Tuning a minibinder against a Hymenobacter nucleotide kinase

The target is a nucleotide kinase from Hymenobacter, possibly just one domain of it.

Target sequence: MVIHLLSGPIRSGKTTRLRRWAAGRPDVAGLLMPTDAHGRRYFLDMATGLQWPASARPGQWPVVSIGRFQFAPAAFGWANAALSGAAEAPPAWLVVDEIGPLELRGAGLAPALRQLLEAETRPQHLVLVVRAALVEQVMQHFGLARWPVVPFREQR

Starting 64-residue binder: NQEERDKKLKKKLMRKFEKAVKGEDEDFVKEAEEALKNPDYTPKVKRALRIVKKAFQEIMAIQQ

Folding the sequences together gives this model.
């Protein structure tokens, strides 16, 4: 397995790049977290096209806060289920968007990612979206140095 | 065409899933398991079924 890190500033268009790169590729699966026209985050399962709201609805409680964003706790249940489903019959390319501070605490997408990394069968290529400031911590926390790690590149 | 049929089935599935979560309908898992036995569903639809089945179980466990 080769790990491809896609890093950059918040709102650098990483999710849009991944969607464009994946368009027309039957060998790509995974989980994206795009933003809708109203600024709300949602999870997108790339293989099925299923979507689930990630942002908490107005008045919803409890919430999980990541910076200025508020997330519904049930959304991570959905997201981990989607990612685990992708890992059961792993594609050539598996995408995970995004690994951040919540995952460094063992929450968010960490359960499904850890299960994937310890599985008997893994994708040939794992694309991880990680903020540039967190790359070293993410690599240490998940033991990513066990595999070759390279910068993500859109190759044709 | 098959892509449009799959899209309709997934949309219907998501509506059933949302309703089941709100109503805490524990029969949803059994219904999803029975639907997974349908040979006429494409692999993409069956993947969607497996995702929502597992998601329902995880969400219900949180609400316990």
């Amino acid at each position: 397995m080769v790990i491809h890190l896609l890093s950059g500033p918040i709102r650098s268009g990483k999710t849009t790049r991944l969607r464009r790169w994946a368009a027309g590729r039957p060998d790509v699966a995974g989980l994206l977290m795009p933003t809708d026209a109203h600024g709300r985050r949602y999870f997108l399962d790339m293989a099925t096209g299923l979507q689930w709201p990630a942002s908490a609805r107005p008045g919803q409680w409890p919430v999980v806060s990541i910076g200025r964003f508020q997330f519904a706790p049930a959304a991570f249940g959905w997201a981990n289920a989607a990612l685990s489903g992708a890992a059961e019959a792993p594609p050539a390319w598996l995408v995970v968007d995004e690994i951040g501070p919540l995952e460094l605490r063992g929450a968010g997408l960490a359960p499904a990612l850890r299960q994937l990394l310890e599985a008997e069968t893994r994708p040939q290529h794992l694309v991880l979206v990680v903020r540039a400031a967190l790359v070293e911590q993410v690599m240490q926390h998940f033991g990513l140095a066990r595999w070759p790690v390279v910068p993500f590149r859109e190759q044709r | 065409n098959q892509e449009e049929r799959d899209k309709k089935l997934k949309k219907k599935l998501m509506r059933k899933f949302e309703k089941a979560v709100k109503g805490e309908d524990e029969d949803f898992v059994k219904e999803a398991e029975e639907a997974l036995k349908n040979p006429d569903y494409t692999p993409k639809v069956k993947r969607a079924l497996r995702i929502v089945k597992k998601a329902f179980q995880e969400i219900m466990a949180i609400q316990q």

The site includes a helical surface bearing Ala74, Gly77, Trp78, Ala81 and Ala82, strand residues Asp45, Leu50 and Trp52, and loop residues Ala47 and Thr48. The binder meets it with helices 1 and 3. None of these binders has been made or tested; structures and binding effects alike are computed. Each variant puts one swap into the running best, initially the starting binder, and is compared with it.

1. What does K10R do in helix 1? Result: It is predicted to be tolerated. Like the lysine, Arg10 hydrogen-bonds to the backbone of the target's Thr48 and rests on Leu50, adding only some packing against Thr48. The two long, positive side chains seem interchangeable, and Lys10 stays.

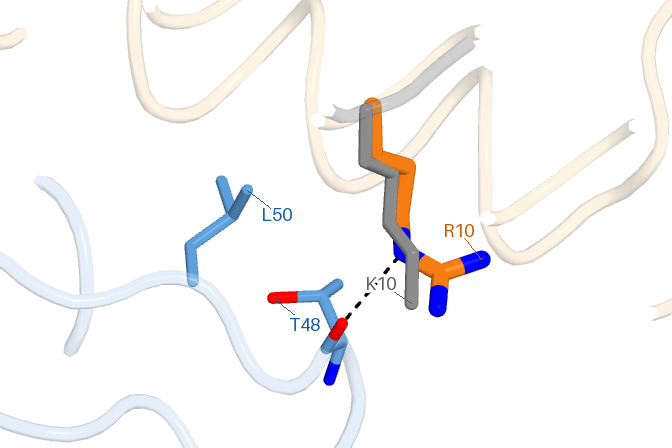
K10R beside Thr48 and Leu50, with the old side chain gray, the new one orange and target residues blue. Throughout, dashed lines are the polar contacts of just the one model drawn; only those that persist from model to model count as bonds in the text.

2. How does I59F fare in helix 3? Result: The variant underperforms in silico and is dropped. Ile59 lies against the target's Ala74, whereas the phenylalanine version cannot be placed reliably. A rigid ring may fit this spot poorly.

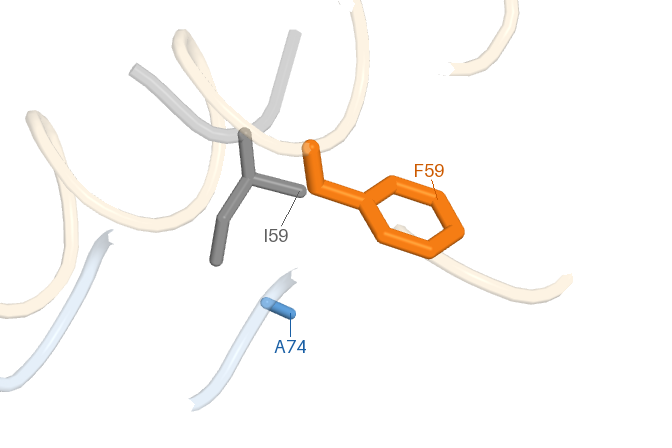
I59F with the target's Ala74.

3. What happens when K54A shortens a helix 3 side chain? Result: Predicted affinity is about the same. Lys54 leans on the target's Ala81, which alanine only grazes, so that contact appears to contribute little. Lys54 is retained.

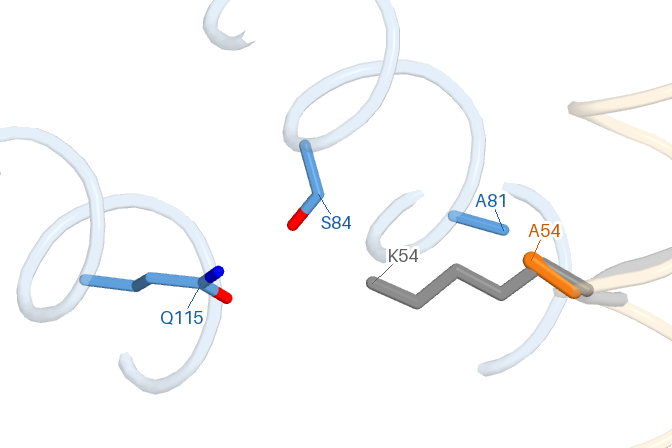
K54A near the target's Ala81, Ser84 and Gln115.

4. What follows when R47Q removes a charge from helix 3? Result: The swap is predicted to be tolerated, but is not kept. Arg47 packs against the target's Ala47 and Thr48. Glutamine holds Thr48, leaves Ala47 and hydrogen-bonds to the Gly85 backbone, while the binder's Lys44 slips off Thr48. Gains and losses may cancel.

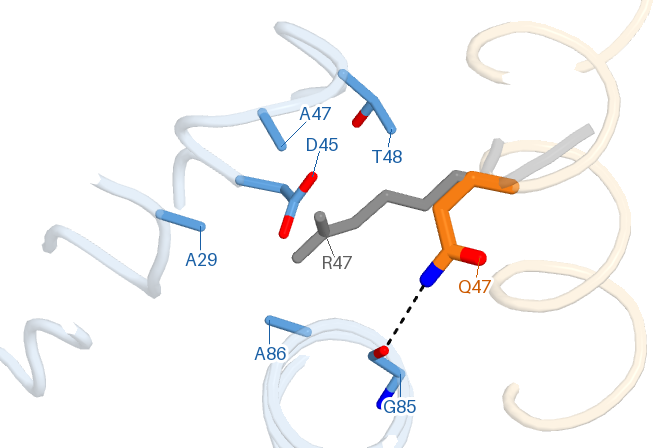
R47Q with target residues including Ala47, Thr48 and Gly85.

5. How does K10M, a swap to an uncharged chain, compare? Result: It outperforms in silico and becomes the running best. Met10 gives up the hydrogen bond to the target's Thr48 but stays on Leu50, and the binder's Arg47 gains a salt bridge to the target's Asp45. A flexible, nonpolar chain plausibly suits the leucine surface better than a charged one, though the bridge may contribute.

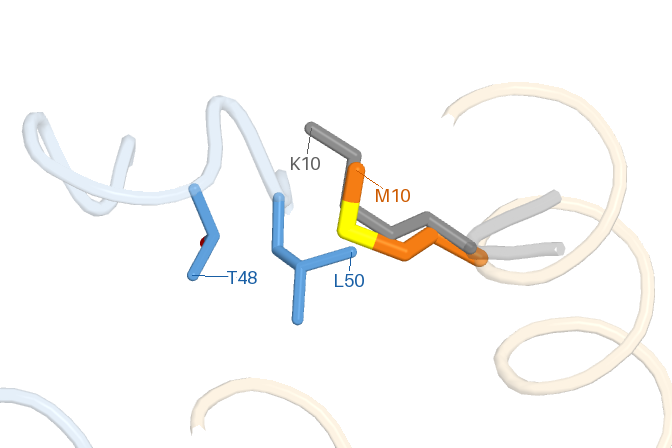
K10M beside the target's Thr48 and Leu50.

6. What does E58N do in helix 3? Result: Predicted affinity is far higher, and Asn58 is carried forward. Glu58 merely lies against the target's Gly77; asparagine does so too and also hydrogen-bonds to its backbone. Glycine leaves the backbone accessible, and an amide can donate a hydrogen bond where a charged carboxylate cannot, which likely explains the gain. It comes despite the binder's Arg47 losing its bridge to Asp45 and a contact with Ala86.

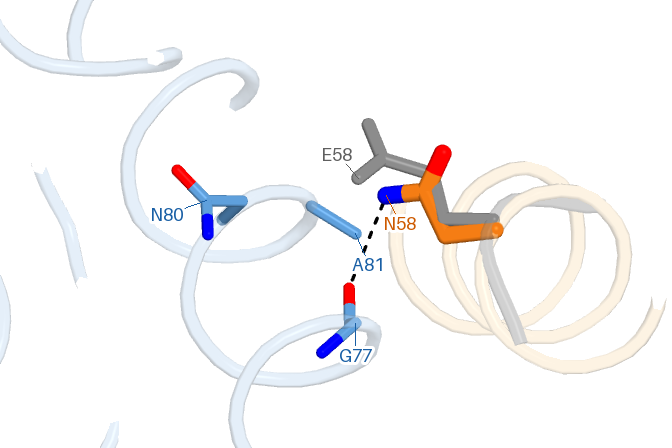
E58N with the target's Gly77, Asn80 and Ala81.

7. How does M14I affect helix 1? Result: It is predicted to be damaging, so Met14 stays. Methionine spans the target's Leu50 and Trp52, but the shorter, branched isoleucine reaches only Leu50. Losing the tryptophan probably accounts for the decline, even though the binder's Arg47 regains its salt bridge.

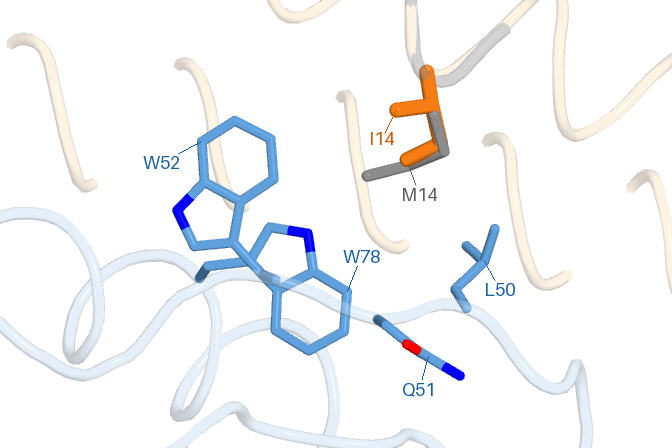
M14I with the target's Leu50, Gln51, Trp52 and Trp78.

8. What about R47K, which keeps the positive charge? Result: The variant performs about equally in silico and is set aside. Lysine covers the target's Ala47 and Thr48 as arginine does. Taken with the glutamine variant, this suggests that various long polar chains serve here.

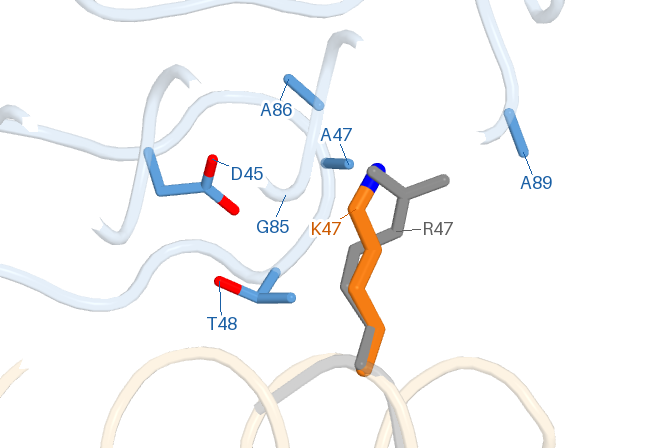
R47K with target residues including Asp45, Ala47 and Thr48.

9. What comes of A55D in helix 3? Result: The swap is predicted to be severely damaging and is discarded. Ala55 sits against the target's Trp78, and with aspartate no dependable binding arrangement emerges. A larger, charged group pressed onto that ring would probably be both crowded and cut off from water.

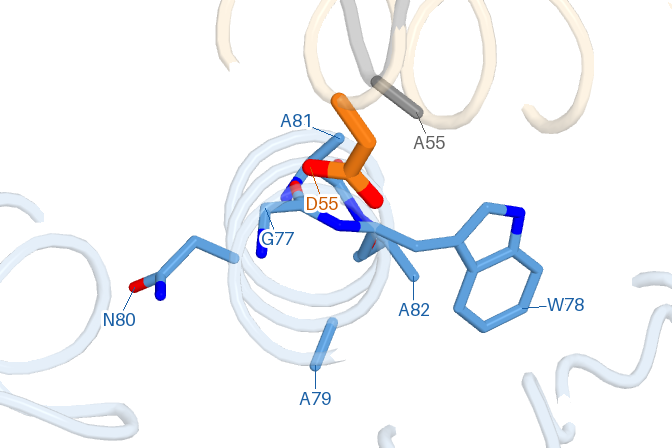
A55D, overlaid on the earlier design's pose, near the target's Gly77, Trp78 and Ala81.

10. How does I62L fare at the end of helix 3? Result: Predicted affinity is essentially unchanged. Ile62 rests on the target's Pro73, while leucine hardly brushes it, suggesting that this outlying contact matters little. The running best keeps Ile62.

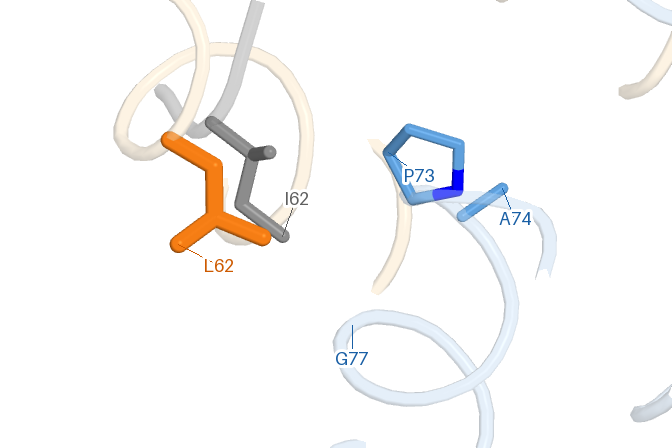
I62L with the target's Pro73, Ala74 and Gly77.

11. What does K54R bring to helix 3? Result: It is predicted to be tolerated, with no advantage, and Lys54 remains. Arginine keeps the contact with the target's Ala81 and adds a salt bridge to Glu88. Surface bridges often yield little because water competes for both charges, which may apply here.

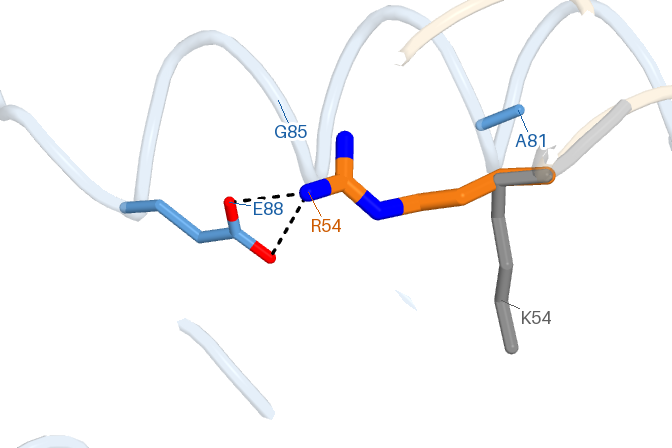
K54R with the target's Ala81, Gly85 and Glu88.

12. What happens when F17Y adds a hydroxyl in helix 1? Result: The variant underperforms in silico and is not adopted. Both rings lie against the target's Trp52 and Trp78, though the binder's Ile62 now leaves Pro73. These contacts do not clearly explain the decline; the extra bulk and polarity may sit badly by the tryptophans.

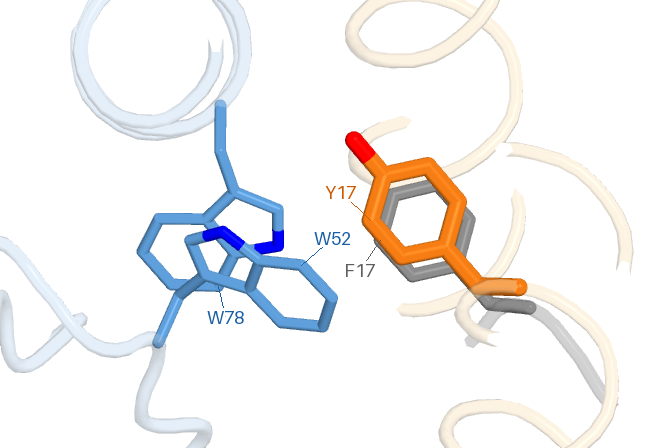
F17Y beside the target's Trp52 and Trp78.

13. And what about F17L, which removes the ring? Result: It is predicted to be advantageous, giving a new running best. Leu17 keeps the target's Trp52 but releases Trp78. The binder's Met14 now reaches Trp78 and its Ile59 adds Trp52 and Gly77, while its Met10 and Ala48 leave Leu50. The smaller side chain seems to let its neighbors settle around the tryptophans.

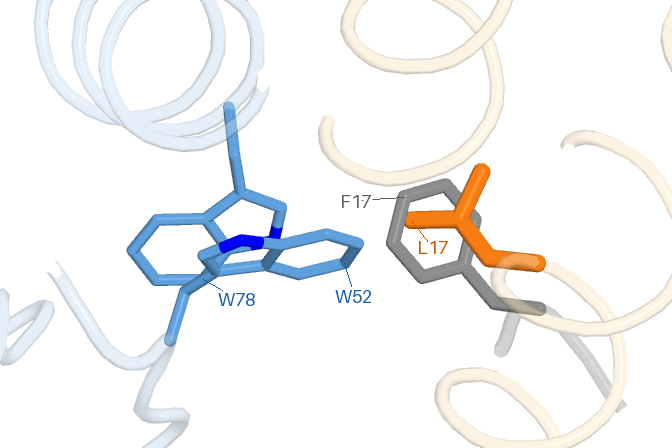
F17L beside the target's Trp52 and Trp78.

14. How does I51L, a change of branching in helix 3, compare? Result: Predicted affinity holds about steady, and Ile51 is kept. Both side chains touch the target's Asp45, Trp78 and Ala82, so either nonpolar shape appears to fill this space.

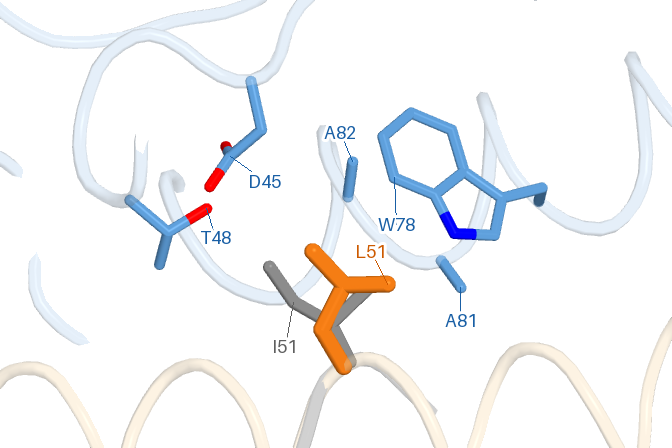
I51L with target residues including Asp45, Trp78 and Ala82.

15. What does I59Y do in helix 3? Result: It underperforms badly in silico and is rejected. Ile59 by now contacts the target's Trp52, Ala74 and Gly77; tyrosine retains only Ala74, although the binder's Met10 returns to Leu50. Together with the phenylalanine variant, this points to a space ill-shaped for aromatic rings.

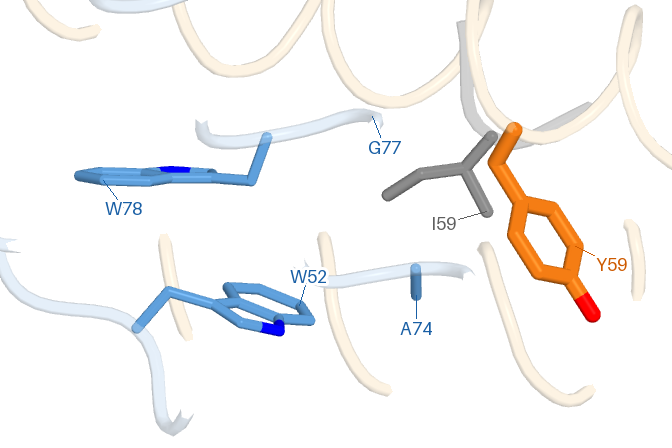
I59Y with the target's Trp52, Ala74, Gly77 and Trp78.

16. How does M10W fare in helix 1? Result: Predicted affinity is far lower, so Met10 stays. Methionine now rests on the target's Thr48, while the tryptophan variant yields no trustworthy model of the complex. Lysine, arginine and methionine can all bend, and a broad, stiff ring system probably cannot adapt as they do.

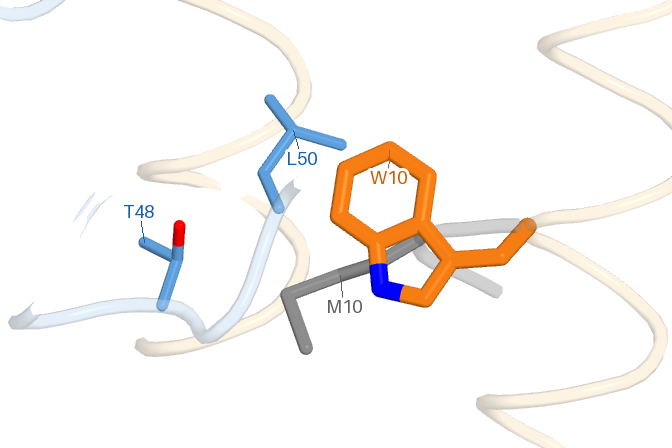
M10W beside the target's Thr48 and Leu50.

The overall best combines K10M, E58N and F17L. It far outperforms the starting binder in silico, and its interface is modelled with confidence.

Final sequence: NQEERDKKLMKKLMRKLEKAVKGEDEDFVKEAEEALKNPDYTPKVKRALRIVKKAFQNIMAIQQ

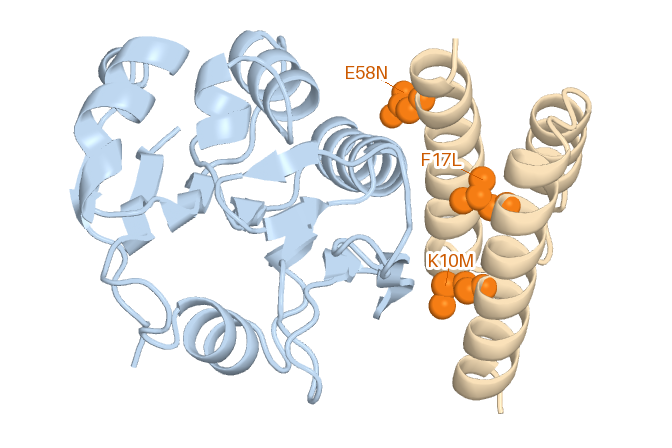
The final complex, with the target pale blue, the binder pale orange and side chains that differ from the start as orange spheres.

What does this target want? The predictions favor nonpolar side chains of modest bulk around its Trp52 and Trp78. On the binder, that means a far-reaching methionine at 14, leucine at 17, isoleucine or leucine at 51, a small alanine at 55 and isoleucine at 59. They also favor flexible, uncharged methionine at 10, by the target's Thr48, and asparagine at 58 to hydrogen-bond with the target's Gly77 backbone. Binder positions 47, 54 and 62 accept the alternatives tried, and an added salt bridge is no guarantee of a gain. The predictions argue against aromatic rings at 10, 17 and 59, a shorter branched chain at 14, and aspartate at 55.